User: The target is a Legionella hydrolase.

Target sequence: MTKYQLAVFDWEGTLADTLGQILIILATEAKRLDMGAIDEYSARQSLQFGLVVAIKKLFPDAAREKQALLLEATQKALALRTTDAYLMPGAAELLARMKKAGMDLAIATNKGHSSLQRALKGSGLQSFFSITRSAGQAPAKPCPQMLEEIMACLGVMPRETIMIGDSASDMEMAQKAGVDAVGVDFYDQSDQNKELREAGALHVFNSYEQLADFLQV

Starting binder: MKEEEKKKLLEVVENKKGFDFLRDNGFNLTEKAYKEGSDMAYKIVDDFVDILPIEKIKEILKKADKYMKQ

Folding the sequences together gives this model.
């Protein structure tokens, strides 16, 4: 059993894979529009800067009318997918194992509260979390207040809490709150591992099986 | 003519609420893009102006302005 009684997760890039969802839809629409296949690694790199930038970078030689058609088609398809969220591989299984081990689970995110609640309902993960904090309820990360409020509400000490995230702001927030932090880097995107370690991550994992092993759950 | 709309769009992208509007309303801008700062903001705006017709840009600006005033 791990020493941690509370695990606090970021949402986007940690439990949710919105870039993966966008990538699948973009690739489907590009194929439908006869614009060719895309390389998943290149697409993830470009999508980090948004859909318009990605289309321009992935299809630079396409006619501007085709680029605009692809944007519109992708936007429509994303809108039709409702509030369902794509999850990182093994996310739901890890949360179930942590709950079975007796841990409390929470979310600290810069995503807005209403948007988070819709995503939790759509993903089926809502019941796992004892508490959530979003930007707007408390100052945005890397301010430690989200994390401090979560711990206070659950009566858990900083030394019994672990923060799990995919960005430097998660690590910085944890450091300011005196909380151990670990990073996740599922797709081996350049410099993410180094950035997380430099920001204070104790470890950086490439899978939730590795994190489960670390936590002994 | 697009220069005026380009300036307004840059103001939207550089404002956190405006950026969040674009993120949440079909353009899927990321926090990473916002944190890249002004150079990324100019690139985003240039790509928007290049790909979108002027009437669509005006519609975006109107909606973003409403959102930013909430």

All structures and binding effects here are computed, not measured.

What happens to binding in the F48L variant?

Expert: It is predicted to go up, making this the current lead. Binder Leu48 touches target Val52 just as Phe48 does. The smaller side chain may fit better, though the contacts don't show why.

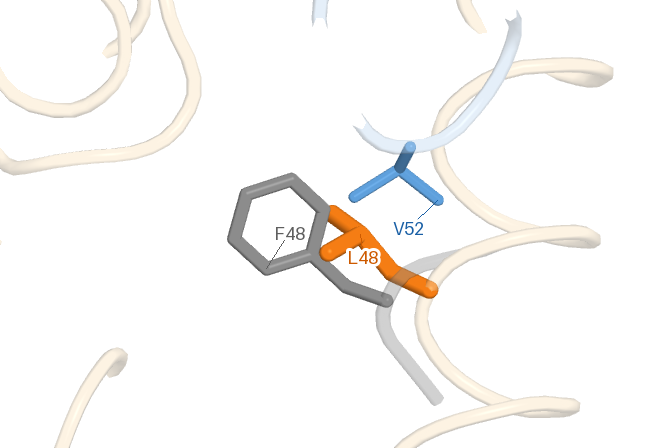
F48L beside target Val52, with the old side chain gray, the new one orange and target residues blue. In every panel, a dashed line is a polar contact in that particular model; the discussion ignores those that don't recur across predictions.

User: If the current lead acquires F27Y/N28L/K32F/K63F, which way does binding move?

Expert: Sharply downward, the prediction says, with no reliable pose. In the lead, binder Phe27 meets target Leu51 and Val52, Asn28 meets Ile22, and Lys32 meets Gln48 and Phe49. Any of these replacements could be responsible.

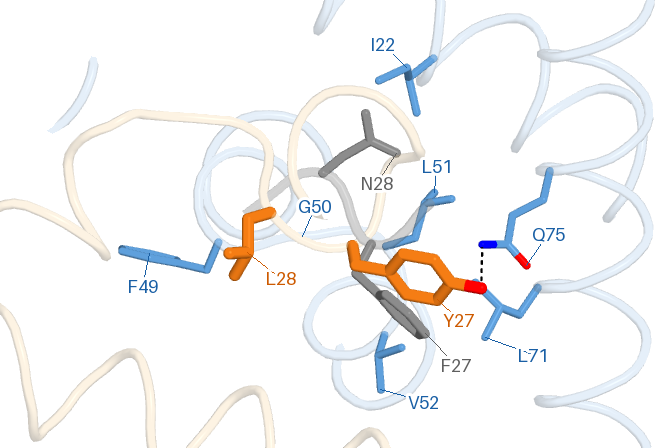
F27Y and N28L near target Ile22, Leu51 and Val52.

User: Does E36R leave the target bound more firmly?

Expert: No, far less firmly in the model. Binder Glu36 rests against target Phe49, and reversing its charge leaves no trustworthy pose to explain the loss.

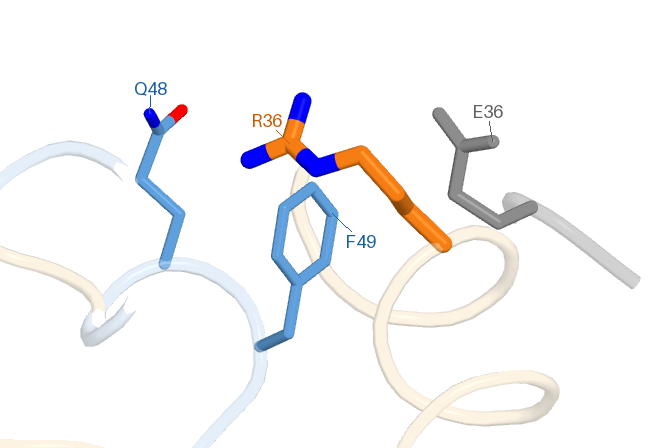
E36R overlaid on the earlier pose, near target Gln48 and Phe49.

User: Should I worry that E14N/K35E/P53G/I54P might wreck binding?

Expert: No, it is expected to enhance binding, and becomes the current lead. None of these positions steadily touches the target, so the effect seems indirect. Binder Glu31 gains a hydrogen bond to target Asn110 and Lys32 a salt bridge to Glu195, while Asp50 stops packing against Arg64.

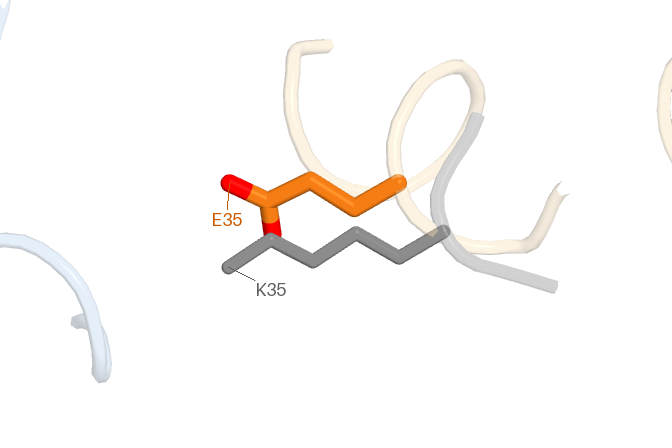
K35E, with no target residue close enough to draw.

User: Estimate whether N28V/I51W improves, impairs or maintains binding.

Expert: It likely impairs it badly, as no convincing complex is predicted. Binder Asn28 lies against target Ile22 and Leu51, and Ile51 against Val52, Gln67 and Ala68. Tryptophan may be too bulky there, or branched valine may strain the loop.

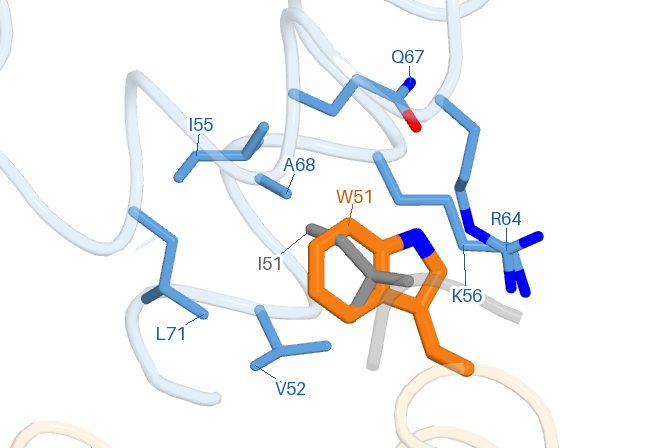
I51W near target Val52, Gln67 and Ala68.

User: What happens with L10K/E31D/E36R/V45A?

Expert: Predicted binding goes up, and this becomes the current lead. Binder Arg36 keeps the contact with target Phe49 and adds salt bridges to Asp191 and Glu195. E36R fared badly alone, so its effect evidently depends on the surrounding sequence. Binder Asp31 still bonds to target Asn110, despite nearing the like-charged Asp10, and Glu35 now reaches Ala168. Positions 10 and 45 make no steady contact.

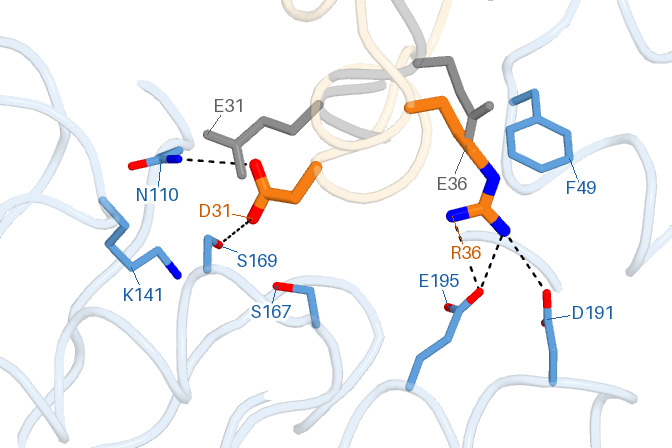
E31D and E36R near target Phe49, Asn110, Asp191 and Glu195.

User: Suppose the lead acquires N28V/E35K/R36E/M40E. Where does binding go?

Expert: Far downward, most likely, and the model cannot place the binder reliably. Three charge changes hit one region, where binder Glu35 bonds to the backbone of target Ala168 and Ser169, Arg36 pairs with target acids, and Met40 covers Phe49. Asn28, beside target Ile22, changes too, so blame stays unassigned.

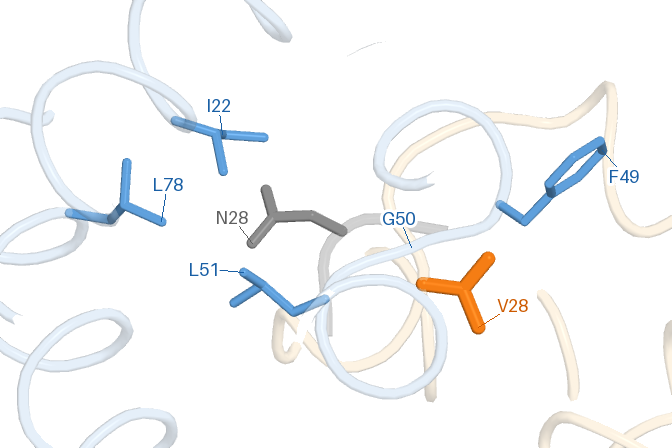
N28V overlaid on the earlier pose, near target Ile22 and Leu51.

User: I'm curious whether R23D/D31E holds the target more firmly.

Expert: Yes, more firmly by prediction, making it the current lead. Binder Arg23 only grazes target Asn110, whereas Asp23 forms a salt bridge with Lys111. The longer Glu31 pairs with target Lys141 and hydrogen-bonds to Thr109 and the backbone of Asn110 and Lys111, perhaps offsetting repulsion from Asp10 and Glu12. Binder Lys16 also gains a bond to target Asn110, and Asp24 a salt bridge to Arg118. Meanwhile Phe27 loses its backbone bond to target Leu51, which Asn28 now makes.

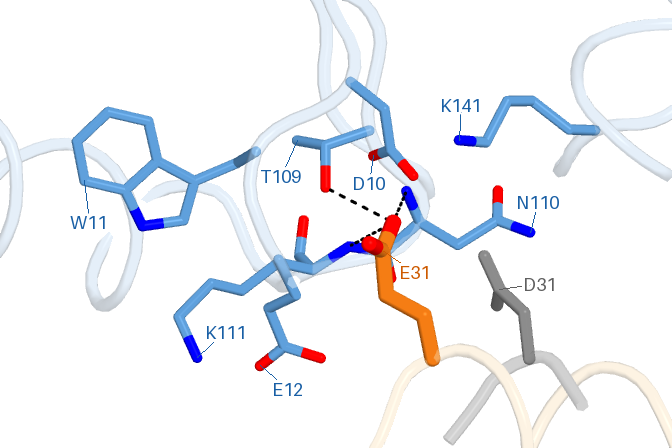
D31E among target Asp10, Glu12, Thr109, Asn110, Lys111 and Lys141.

User: I'm worried about K16E/R36F/L48I/I51L. Should I be?

Expert: Yes, binding is predicted to worsen greatly. Binder Glu16 trades the bond to target Asn110's backbone for one to Gly136, and Glu31 loses its backbone bond to Glu12. Binder Phe36 and Ile48 keep their predecessors' partners, while Leu51 exchanges target Lys56 for Val52 and Leu71. These modest shifts don't clearly explain so large a drop.

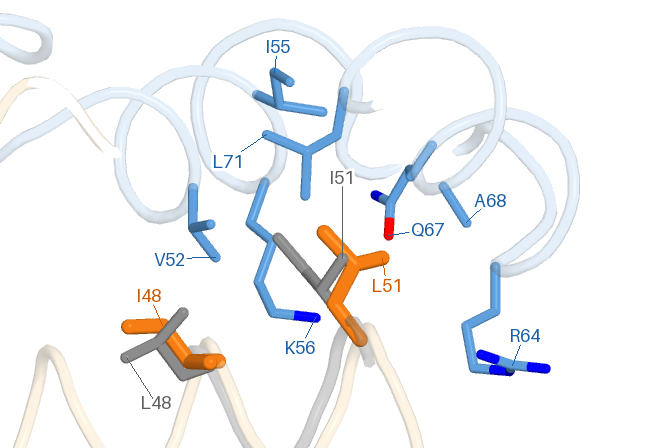
I51L and L48I near target Val52, Lys56 and Leu71.

User: Does K16V/F27Y/E31D/K56F improve, impair or maintain binding?

Expert: It likely impairs it severely, with no dependable pose predicted. Valine cannot make a side-chain hydrogen bond at binder position 16, Tyr27 adds a hydroxyl where Phe27 meets target Leu71, and Asp31 may fall short of target Lys141. None is tested alone.

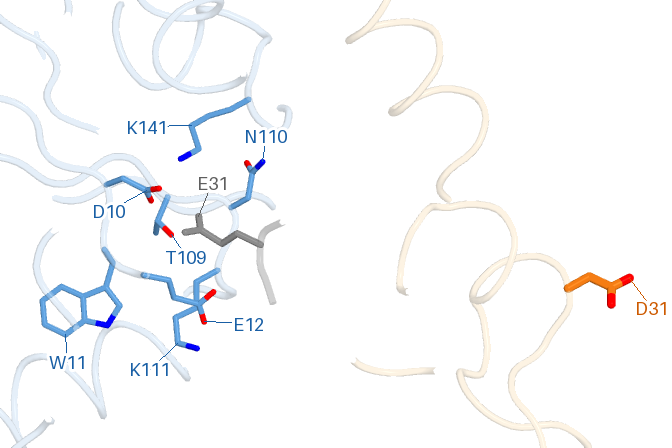
E31D overlaid on the earlier pose, near target Asn110, Lys111 and Lys141.

User: What does D23E do to binding?

Expert: It goes down in the prediction. Binder Glu23 keeps the salt bridge to target Lys111, but its extra methylene brings the charge near target Glu12, probably causing repulsion. Binder Asn28 also loses its backbone bond to target Leu51, and Glu35 its bond to Ser167.

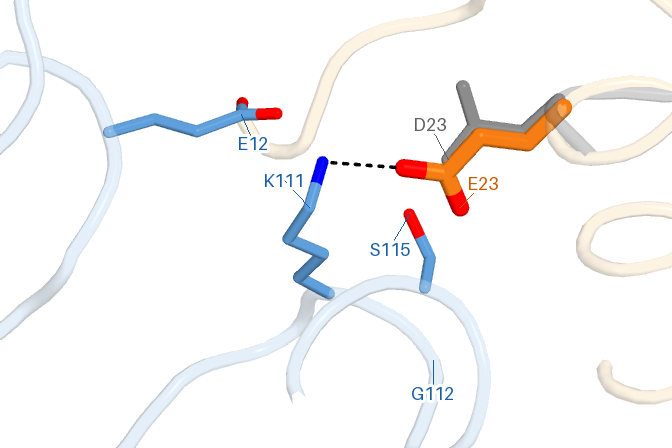
D23E near target Glu12 and Lys111.

User: And if the lead picks up Y34F/R36E/L48I/V49I?

Expert: Computed binding moves steeply downward. Binder Glu36 only brushes target Phe49, where Arg36 lies against it, and Phe34 loses Tyr34's faint contacts with Asn110 and Ala140. Binder Ile48 still meets target Val52, and position 49 stays clear of the target. Backbone bonds from binder Asn28 and Glu31 vanish too, suggesting a looser fit overall.

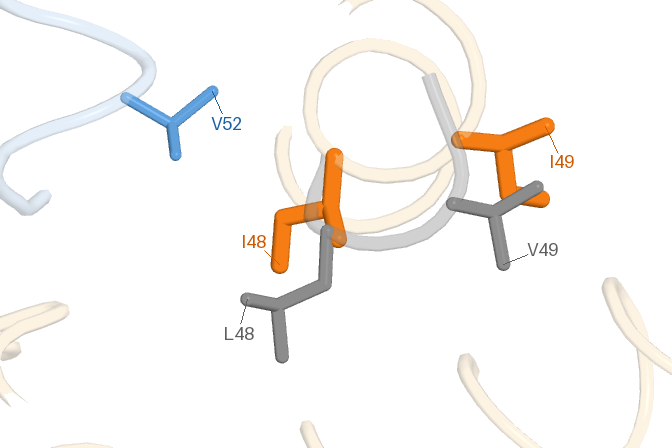
L48I and V49I near target Val52.

User: Would N28L/E31D/E35K/M40E give a firmer hold?

Expert: No, a much weaker one is predicted, and the pose shifts. Binder Leu28 still touches target Ile22 but lacks the backbone bond to Leu51. Asp31 loses the hydrogen-bond network and the salt bridge to target Lys141. Lys35 gives up bonds to target Asn110, Ser167 and Ser169, and Glu40 hardly reaches Phe49. Several anchors weaken together.

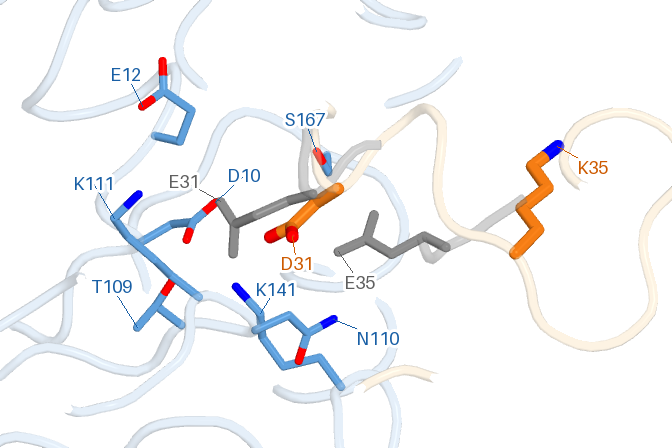
E31D and E35K near target Asn110, Lys141 and Ser167.

User: Is T30E/E31K/K43I/D50Q cause for worry?

Expert: Yes, predicted binding falls heavily, and no credible pose remains. Binder Thr30 bonds to target Gln48's backbone, which glutamate may not manage. Lys31 would put a positive charge by target Lys141, and neutral Gln50 cannot form Asp50's salt bridge to target Lys56. Binder Lys43 is only marginally involved.

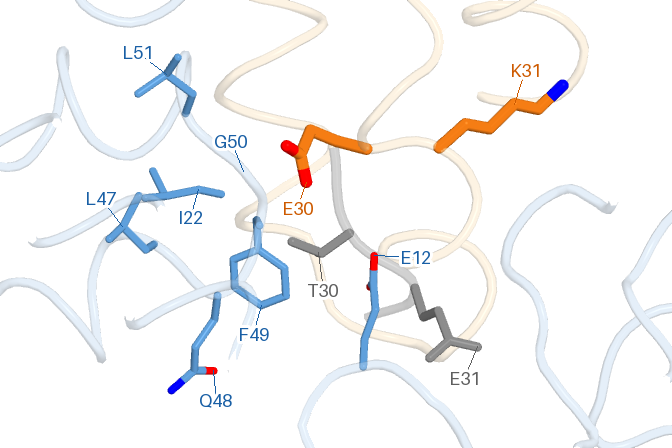
E31K and T30E overlaid on the earlier pose, near target Glu12 and Gln48.

User: What is your estimate for L29R/K32H/K43Y/I44W?

Expert: It is predicted to impair binding greatly, leaving the pose uncertain. Binder Lys32 lies on target Phe49 and pairs with Asp166, a job that shorter, mostly neutral histidine may not do. Binder Leu29, Lys43 and Ile44 only skim the target, but larger replacements could crowd it.

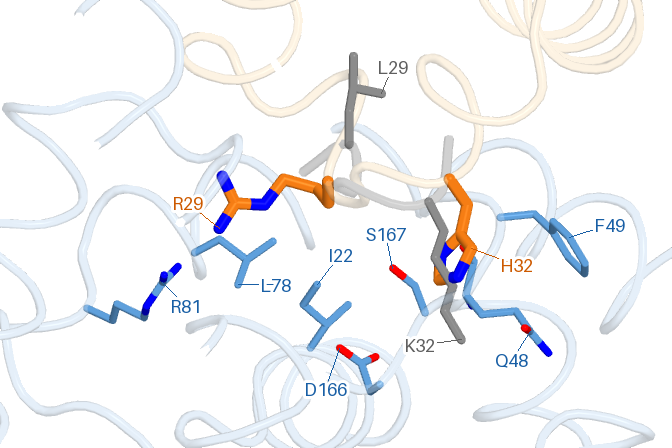
K32H and L29R near target Gln48, Phe49 and Asp166.

User: What happens to binding with K16R/D24E/E31D/A33S?

Expert: It is expected to go down. Binder Arg16 loses target Asn110 and Ala135, Glu24 loses the salt bridge to Arg118, and Asp31 retains only a touch on Asn110. Binder Ser33 still meets target Phe49. Every charge is preserved, which suggests that length and shape matter too.

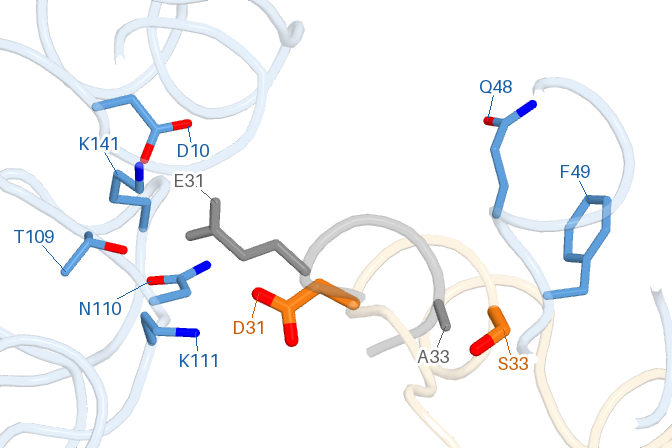
E31D and A33S near target Phe49, Asn110 and Lys141.

User: Which design is best overall, and what does this target want?

Expert: The lead established by R23D/D31E, whose confidently modelled interface is predicted to bind far better than the start. It carries L10K/E14N/R23D/K35E/E36R/V45A/F48L/P53G/I54P, with position 31 back at glutamate.

Final binder: MKEEEKKKLKEVVNNKKGFDFLDDNGFNLTEKAYERGSDMAYKIADDLVDILGPEKIKEILKKADKYMKQ

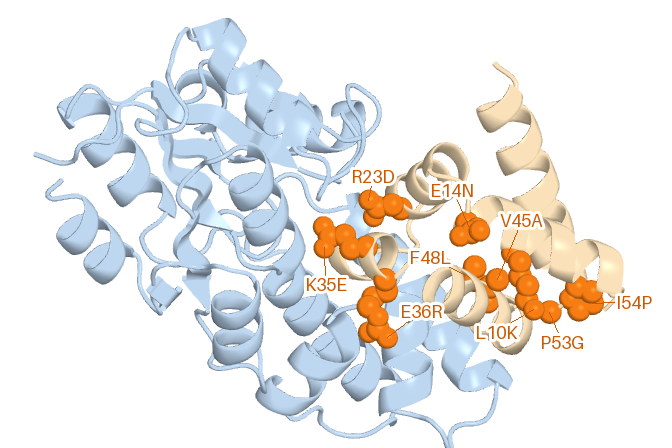
The final complex, with the target pale blue, the binder pale orange and side chains changed from the start as orange spheres.

The predictions favor a polar anchor beside a hydrophobic patch. In the polar part, binder Glu31 reaches target Thr109, Asn110, Lys111 and Lys141. Around it, binder Lys16 bonds to target Asn110, Asp23 pairs with Lys111, Asp24 with Arg118, and Glu35 bonds to Asn110, Ser167 and Ser169.

Target Phe49 is covered by binder Ala33, Met40 and the long chains of Lys32 and Arg36. Aliphatic binder residues suit the neighboring surface, with Leu48 on target Val52, Ile51 on Gln67 and Ala68, and Leu52 on Leu71, while binder Asp50 pairs with target Lys56. The binder loop of Gly26, Phe27, Asn28 and Thr30 adds hydrogen bonds and close packing.

The predictions argue against lengthening binder Asp23 and, in this final setting, against shortening Glu31, reversing charges at 31, 35 or 36, replacing the loop residues, or adding bulky aromatics along the interface. Most of these warnings come from combined edits, so only the preferences for Leu48 over phenylalanine and Asp23 over glutamate among the final residues rest on single changes.